Target, a DUF982 domain-containing protein from Labrys: MHVHIWSSPVRLKNGAGQPRIIATTEEAANFLLLNWPIETGEKFVEARRACLDVVNGIRPPDDARQAFIDACEEAGLSVVS

Starting antibody Fv, with heavy (HC) and light (LC) chains each numbered sequentially: VH: QVQLVQSGSELKKPGASVKVSCKASEYTFTNYNINWVKQAPGQGFEWMGWIDADLEKATYAQGFTGRFVFSLDTSVSTAYLQISSLKAEDTATYYCANLTDRGLEYWGQGTTVTVSS VL: DVVMTQTPPSLPVNPGEPASISCRSSQSVLFSEGDTMLHWYLQKPGQSPQLLIYKASNRFSGVPDRFSGSGSGTDFTLKISWVEAEDVGVYFCSQTNQKPITFGGGTKLEIK

Here is the predicted structure of the unmutated complex.
């Protein structure tokens, strides 16, 4: 099974603990599905679509990375580099 | 593999509070979320919201944004549901459940809260 | 919210007969190709729900092959090819494609 690895991971703030690491399109898609803190949003919808497009070979993996970051900002999740 | 063990059933008077616990058996579970689900007697299920154990962030469904608080003690892999100012309509069985890509896959055994005067 | 409409609400059957339960979603629950986020549960009397079918058609571990799920888009069906006494309980469909997670109203399966 092919995994769509990003050029660099996205790190999400996790209280005082270690950051939550999202490094692939598949991980991002699962996070959007399973662990998303808001019901929906414009950037959330785009992120889900970008992940699907990447998995289907329509878009490069880093398109999903950027869309995921934008969705995190919309949802109030703190992205830390 | 993942087992969710809930605290025992409770009989409460209106205006009291209750705190239901949900202990997870696996400490290495990578998708660490706890969803809470209400089932009133003879009724279907109502999703109450969830808490992300890694980010320690709770999300509440509409209708559960007031008297309901989700919390964690990550040191013992336990989630909590606290209901304050109990009303008769809070009489229900409350389930914790873990969400996977196969749906709500792992369920606790349920905790029945009965609110009566 | 995705509204899940389940029929029938009550389903009396004779042992050995087939049973069929319908679930309709108010919008698509397709996450990706092959990942339709529609699941079926059985709640036996006095028990917590147990997963039967996930992603519309996949039997969960330990579920007998007389249970099958089908459907796509917004219309889904759970079938029991022959009903046994142990199948008594309430069946629920649920979608997890988006929050809030929503459930069908349930179908109470009873032996006639």
């Amino acid at each position: 099974m092919h995994v769509h690895i990003w050029s660099s991971p996205v790190r999400l703030k996790n209280g005082a603990g270690q950051p939550r690491i999202i490094a692939t399109t598949e991980e991002a898609a699962n996070f959007l599905l399973l662990n998303w803190p808001i019901e929906t949003g414009e950037k959330f919808v785009e992120a889900r679509r970008a992940c699907l497009d990447v998995v289907n070979g329509i878009r490069p993996p880093d398109d999903a990375r950027q869309a995921f970051i934008d969705a995190c900002e919309e949802a109030g999740l703190s992205v830390v580099s | 593999q993942v087992q969710l063990v809930q605290s025992g059933s409770e009989l409460k008077k209106p205006g009291a509070s209750v705190k239901v616990s949900c202990k997870a058996s696996e400490y290495t579970f990578t998708n660490y979320n706890i969803n809470w689900v209400k089932q009133a007697p003879g009724q279907g299920f109502e999703w109450m919201g969830w808490i992300d154990a890694d980010l320690e962030k709770a999300t509440y469904a509409q209708g559960f944004t007031g008297r309901f608080v989700f919390s964690l003690d990550t040191s013992v892999s336990t989630a909590y549901l606290q209901i304050s100012s109990l009303k008769a309509e809070d009489t229900a069985t409350y389930y914790c459940a873990n969400l996977t890509d196969r749906g709500l896959e792992y369920w606790g055994q349920g905790t029945t809260v009965t609110v009566s005067s | 919210d995705v509204v899940m409409t389940q029929t029938p609400p009550s389903l009396p059957v004779n042992p050995g007969e087939p049973a069929s339960i319908s679930c309709r979603s108010s919008q698509s629950v397709l996450f990706s190709e092959g990942d339709t986020m529609l699941h079926w549960y059985l709640q036996k009397p006095g028990q917590s729900p147990q997963l039967l079918i996930y992603k519309a058609s996949n039997r969960f571990s330990g579920v007998p092959d007389r249970f099958s799920g089908s459907g796509s888009g917004t219309d889904f069906t759970l079938k029991i090819s022959w009903v046994e006494a142990e199948d008594v309980g309430v069946y629920f469909c649920s979608q997890t494609n988006q929050k809030p997670i929503t459930f069908g109203g349930g179908t109470k399966l009873e032996i006639k």

All structures and outcomes here were computed, not measured in an assay.

## Round 1

The first variant had isoleucine in place of HC Leu55 and histidine in place of LC Asn97, which had hydrogen-bonded to target Asn14 and Arg48, respectively. Next to the starting design, it was predicted to bind worse. No reliable pose emerged to explain why.

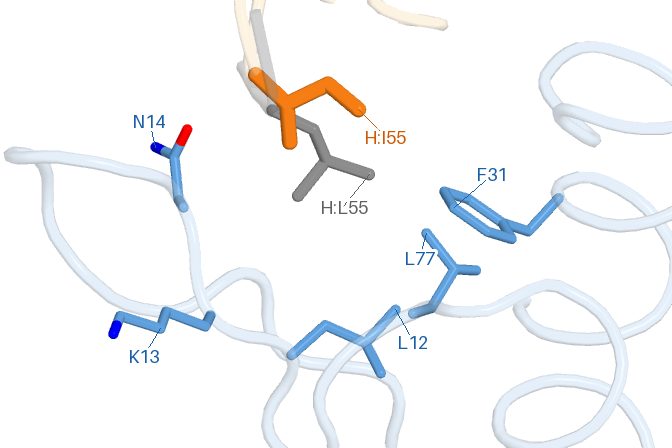
Isoleucine in place of HC Leu55 near target Leu12, Asn14 and Phe31, with the old side chain gray, the new one orange and the target blue. Dashes in these pictures mark polar contacts in a single prediction; the discussion ignores those that don't recur across predictions.

## Round 2

Tryptophan went in place of LC Phe31, tyrosine in place of LC Met37 and glutamate in place of HC Asp101. The phenylalanine had rested on target Ala29, Leu33 and Arg48, while the others grazed Leu33 and Leu34, respectively.

Applied together, the changes favored predicted binding and gave a new running best. In CDR-L1, Trp31 covered target Ala29, Arg48, Cys51 and Leu52 and hydrogen-bonded to the Arg48 backbone, while Tyr37 took over Leu33. HC Glu101 stayed peripheral. The larger rings probably buried more of this helical surface.

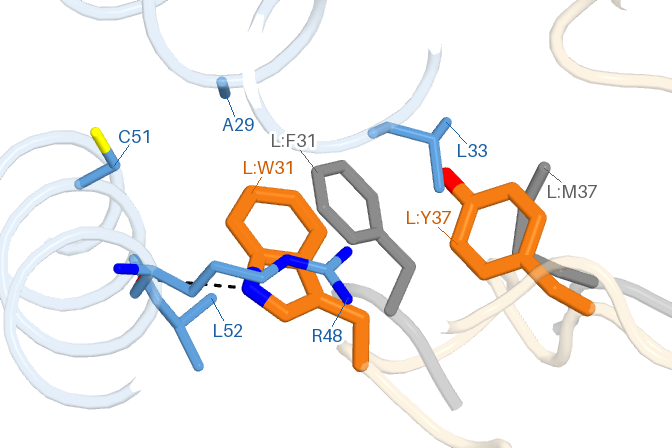
Tryptophan in place of LC Phe31 and tyrosine in place of LC Met37, near target Leu33, Arg48 and Leu52.

## Round 3

Next came glutamine in place of HC Asn31, which skimmed target Leu34 and Asn35, and valine in place of HC Leu55, which lay against target Leu12, Lys13 and Arg20. Should the binder carry both, its affinity was expected to fall. The pose was uncertain, but valine may have lacked leucine's reach.

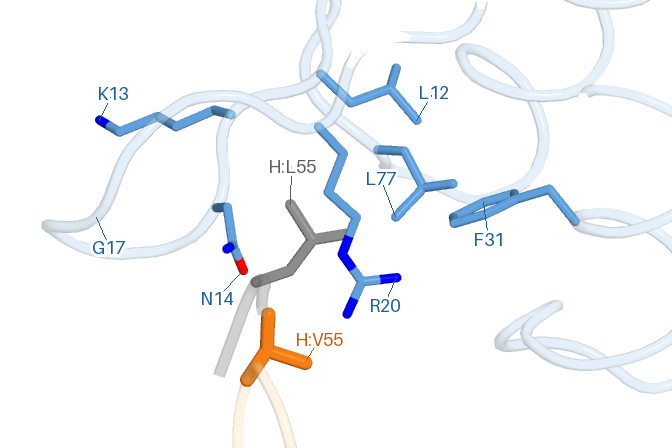
Valine in place of HC Leu55, near target Leu12, Lys13 and Arg20.

## Round 4

This round put tryptophan in place of HC Thr100, which grazed target Leu34, and phenylalanine back in place of LC Trp31, which covered the helical patch. As for this pair, modelled binding was far looser. Without a dependable pose, the costs of shrinking one ring and adding another could not be separated.

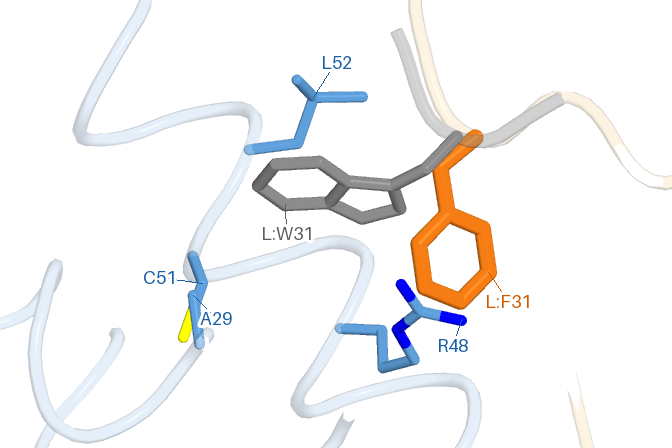
Phenylalanine in place of LC Trp31, overlaid on the earlier pose near target Ala29, Arg48, Cys51 and Leu52.

## Round 5

Aspartate went in place of HC Leu55, beside target Leu12, Lys13 and Arg20, and tyrosine in place of LC Thr96, which brushed target Leu33. With both in place, predicted binding fell sharply. No pose was trustworthy, though burying a charge in leucine's site could have been costly.

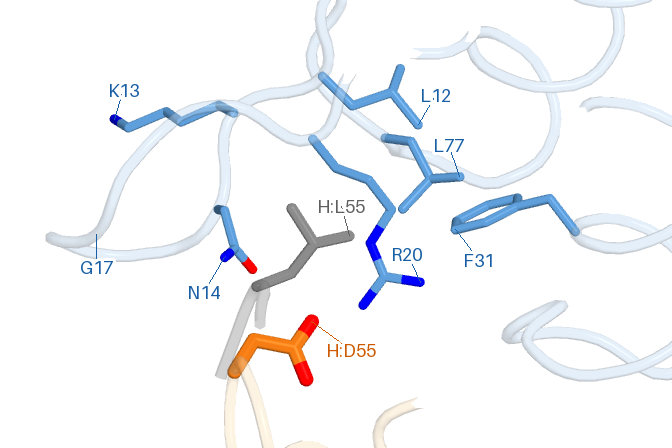
Aspartate in place of HC Leu55, near target Leu12, Lys13 and Arg20.

## Round 6

Aspartate in place of HC Leu55 returned, with aspartate in place of HC Glu101 and isoleucine in place of LC Thr96, two residues at the fringe of target Leu33. One would expect this variant, compared with the running best, to bind more weakly.

The pose shifted, and contacts with target Leu34, Trp36 and Glu39 were lost. HC Asp55 kept its backbone hydrogen bond to target Asn14 but none of leucine's packing, suggesting that the side chain mattered.

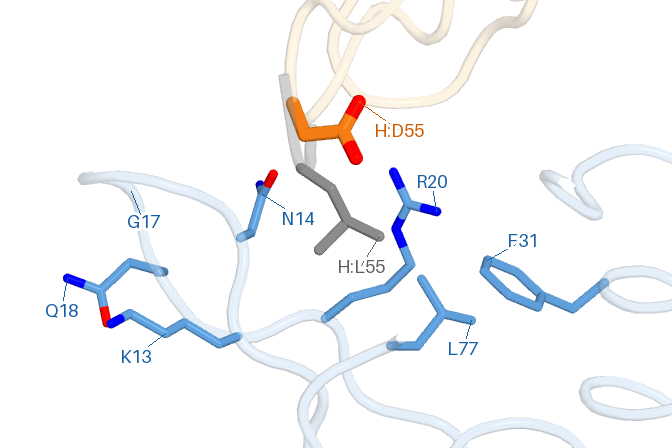
Aspartate in place of HC Leu55, near target Asn14, Arg20 and Phe31.

## Round 7

Isoleucine in place of LC Thr96 was now paired with tyrosine in place of HC Trp50. The threonine had brushed target Leu33, and the tryptophan had leaned on Asn35 and Trp36. Applied to the running best, the pair favored computed binding and was kept.

HC Tyr50 hydrogen-bonded to the backbones of target Asn35 and Trp36, while LC Ile96 made only light contact. HC Trp47, Asp52 and Leu55 gained contacts, although LC Trp31 lost some. The smaller ring may have let the heavy chain settle closer.

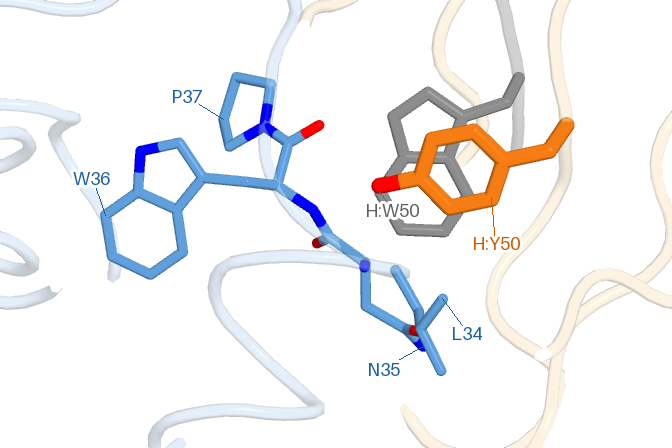
Tyrosine in place of HC Trp50, near target Asn35 and Trp36.

## Round 8

The changes were phenylalanine in place of HC Glu101, tryptophan in place of LC Tyr37 and methionine in place of LC Lys99. The first two sites bordered target Leu33, and the lysine had hydrogen-bonded to the Leu33 and Leu34 backbones. Should the binder carry all three, its predicted affinity would drop steeply. The pose was unresolved, but methionine's side chain could not have donated those bonds.

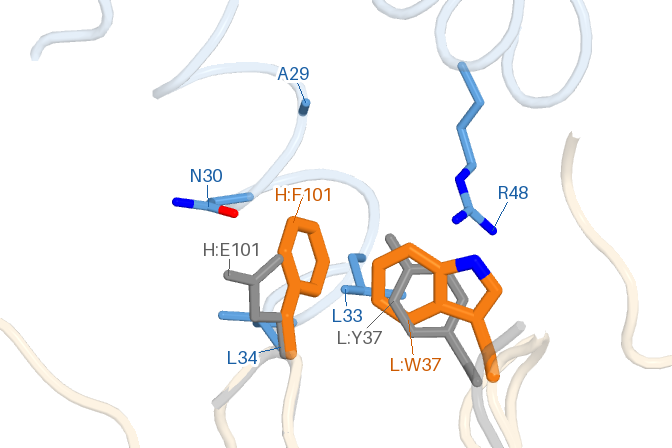
Phenylalanine in place of HC Glu101 and tryptophan in place of LC Tyr37, overlaid on the earlier pose near target Leu33 and Leu34.

## Round 9

Alanine went in place of HC Asp54, the salt-bridge partner of target Arg20, and glutamate in place of LC Lys99, which held the target backbone. In this case, modelled binding was much looser. No clear pose emerged; removing the bridge and adding negative charge near target Glu39 were both plausible causes.

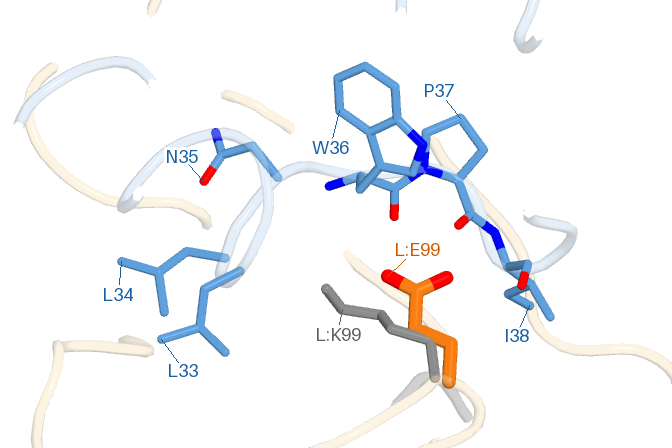
Glutamate in place of LC Lys99, overlaid on the earlier pose near target Leu33, Leu34 and Ile38.

## Round 10

Phenylalanine in place of HC Leu55 came with leucine in place of LC Pro100. Leu55 had nestled among target Leu12, Lys13, Asn14, Arg20 and Phe31, while the proline hardly reached Ile38. With these in place, computed binding fell a long way. The ring may have fitted poorly, but no reliable pose showed it.

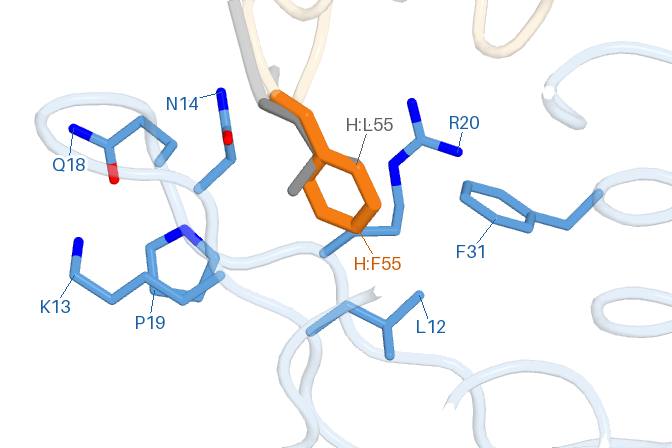
Phenylalanine in place of HC Leu55, overlaid on the earlier pose near target Leu12, Arg20 and Phe31.

## Round 11

Asparagine went in place of HC Tyr32, which lay against target Arg20, and isoleucine in place of HC Lys57, which touched target Asn14 and Leu77. One would expect this variant to bind more tightly, and it became the running best.

HC Asn32 and Asn31 both formed backbone hydrogen bonds to target Arg20, and HC Ile57 retained the Asn14 contact. LC Trp31 regained target Ala29 and Cys51. Removing the tyrosine ring perhaps let CDR-H1 approach the arginine.

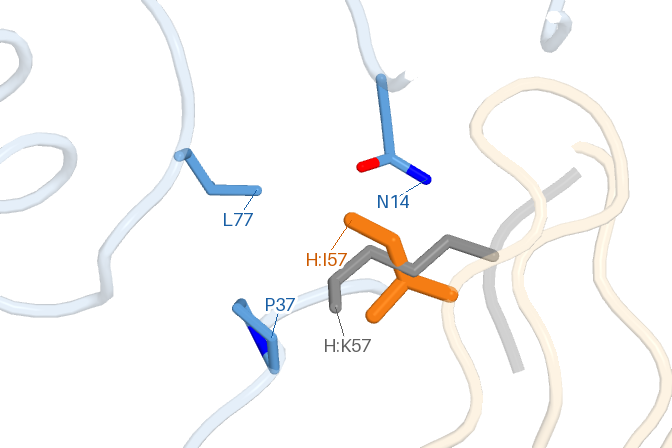
Isoleucine in place of HC Lys57, near target Asn14, Pro37 and Leu77.

## Round 12

Phenylalanine was tried in place of both HC Asn31, which contacted target Arg20, Leu34 and Asn35, and HC Leu55, in its pocket by target Leu12. Next to the running best, the variant was predicted to bind worse.

HC Phe31 found no stable partner. HC Phe55 kept most pocket contacts, but hydrogen bonds from HC Asn32 and Asp54 vanished, suggesting that the added bulk disturbed both loops.

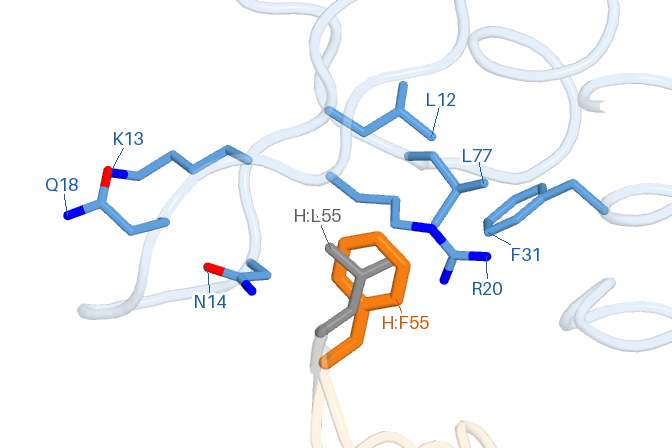
Phenylalanine in place of HC Leu55, near target Leu12, Asn14 and Arg20.

## Round 13

Threonine went in place of HC Asn33, which grazed target Asn35, and leucine in place of HC Asp54, which held target Gln18 and Arg20. Applied to the running best, the pair strongly disfavored predicted binding. The binder docked differently, with the threonine on target Leu33 and the leucine on Arg48, possibly because the salt bridge no longer oriented it.

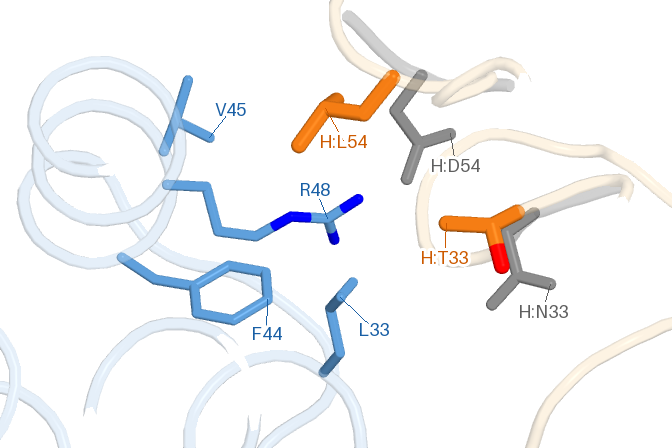
Leucine in place of HC Asp54 and threonine in place of HC Asn33 near target Leu33 and Arg48, with the old binder overlaid on the new pose.

## Round 14

This variant had aspartate in place of LC Tyr37, which covered target Leu33, and leucine in place of LC Asn97, which hydrogen-bonded to target Arg48. Should the binder carry both, its affinity was expected to fall. Aspartate scarcely reached Leu33, and leucine kept only the backbone bond. Each seemed mismatched: a charge faced a nonpolar residue, and a hydrocarbon faced a charged one.

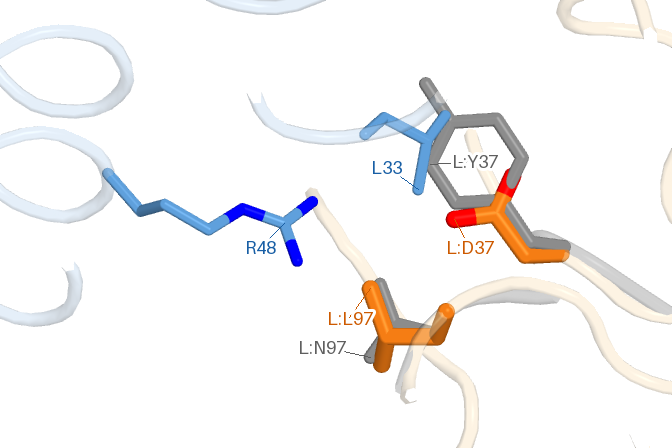
Leucine in place of LC Asn97 and aspartate in place of LC Tyr37, near target Arg48 and Leu33.

## Round 15

Isoleucine went in place of the pocket-filling HC Leu55, and phenylalanine in place of HC Leu99, which rested on target Leu34. With both in place, modelled binding fell sharply.

Phenylalanine still met Leu34, but isoleucine packed only against target Phe31, and CDR-H1 lost its hydrogen bonds to target Arg20. Branching nearer the backbone probably suited the pocket poorly, though the new ring may have contributed.

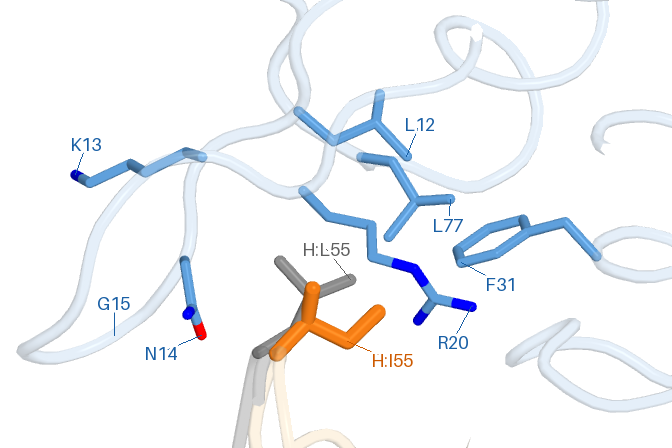
Isoleucine in place of HC Leu55, near target Asn14, Arg20 and Phe31.

## Round 16

Arginine went in place of HC Tyr50, which hydrogen-bonded to target Asn35 and Trp36, and asparagine in place of LC Gln98, which had no lasting contact. One would expect this variant to bind more tightly than the running best, which it replaced.

HC Arg50 hydrogen-bonded to the backbones of target Leu34 and Trp36 and lay along Leu34, while LC Lys99 gained contact with target Glu39. Since LC Asn98 remained unengaged, arginine's long, hydrogen-donating side chain was a plausible cause, though it was not tested alone.

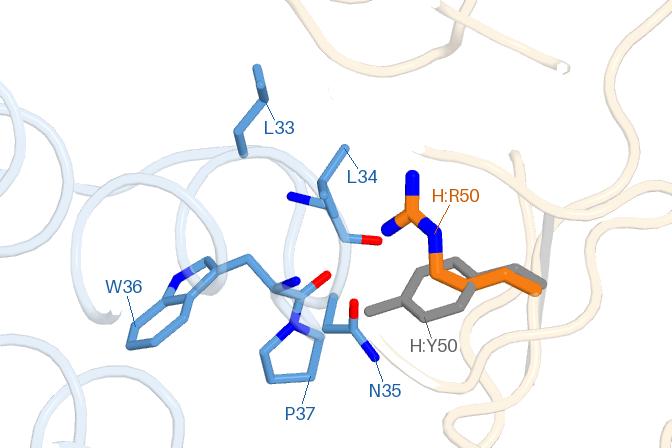
Arginine in place of HC Tyr50, near target Leu34, Asn35 and Trp36.

## Round 17

Tyrosine returned in place of HC Arg50, with glycine in place of HC Leu99 and phenylalanine in place of LC Asn97. Both old HC residues had touched target Leu34, and the asparagine had held Arg48. Next to the running best, the variant was predicted to bind about equally well, and it was not kept.

Glycine gave up most contact with target Leu34, but tyrosine lay on Leu34 and Asn35, and phenylalanine on Arg48. Gains and losses may have cancelled.

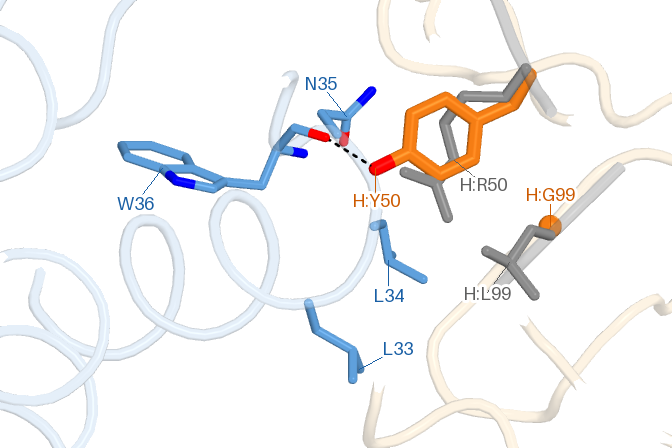
Tyrosine in place of HC Arg50 and glycine in place of HC Leu99, near target Leu34, Asn35 and Trp36.

## What the predictions favored

The best design, predicted to bind far better than the start, combined the changes from rounds 2, 7, 11 and 16: VH: QVQLVQSGSELKKPGASVKVSCKASEYTFTNNNINWVKQAPGQGFEWMGRIDADLEIATYAQGFTGRFVFSLDTSVSTAYLQISSLKAEDTATYYCANLTERGLEYWGQGTTVTVSS VL: DVVMTQTPPSLPVNPGEPASISCRSSQSVLWSEGDTYLHWYLQKPGQSPQLLIYKASNRFSGVPDRFSGSGSGTDFTLKISWVEAEDVGVYFCSQINNKPITFGGGTKLEIK

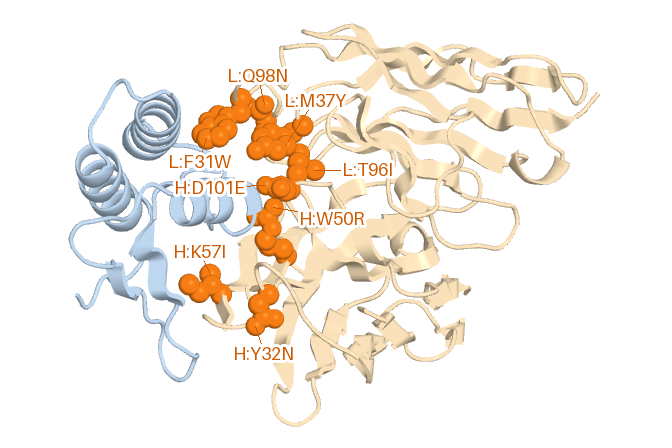
The final complex, with the target pale blue, the binder pale orange and the changed side chains as orange spheres.

Changes always came in groups, so preferences at single positions remained inferences. In CDR-H2, the predictions favored leucine at HC 55 for the pocket around target Leu12 and Phe31, aspartate at HC 54 for target Arg20, and a hydrogen-bond donor at HC 50 for the target backbone from Leu34 to Trp36.

On the light chain, they favored tryptophan at LC 31 and tyrosine at LC 37 over the target's helices, and lysine at LC 99 near its backbone and Glu39. Asparagine at LC 97 suited target Arg48, though phenylalanine was tolerated in one combination.

The changes to avoid were replacements of HC Leu55, whether shorter, differently branched, aromatic or charged, and loss of the native charge at HC Asp54 or LC Lys99. Every variant carrying one was predicted to bind more weakly.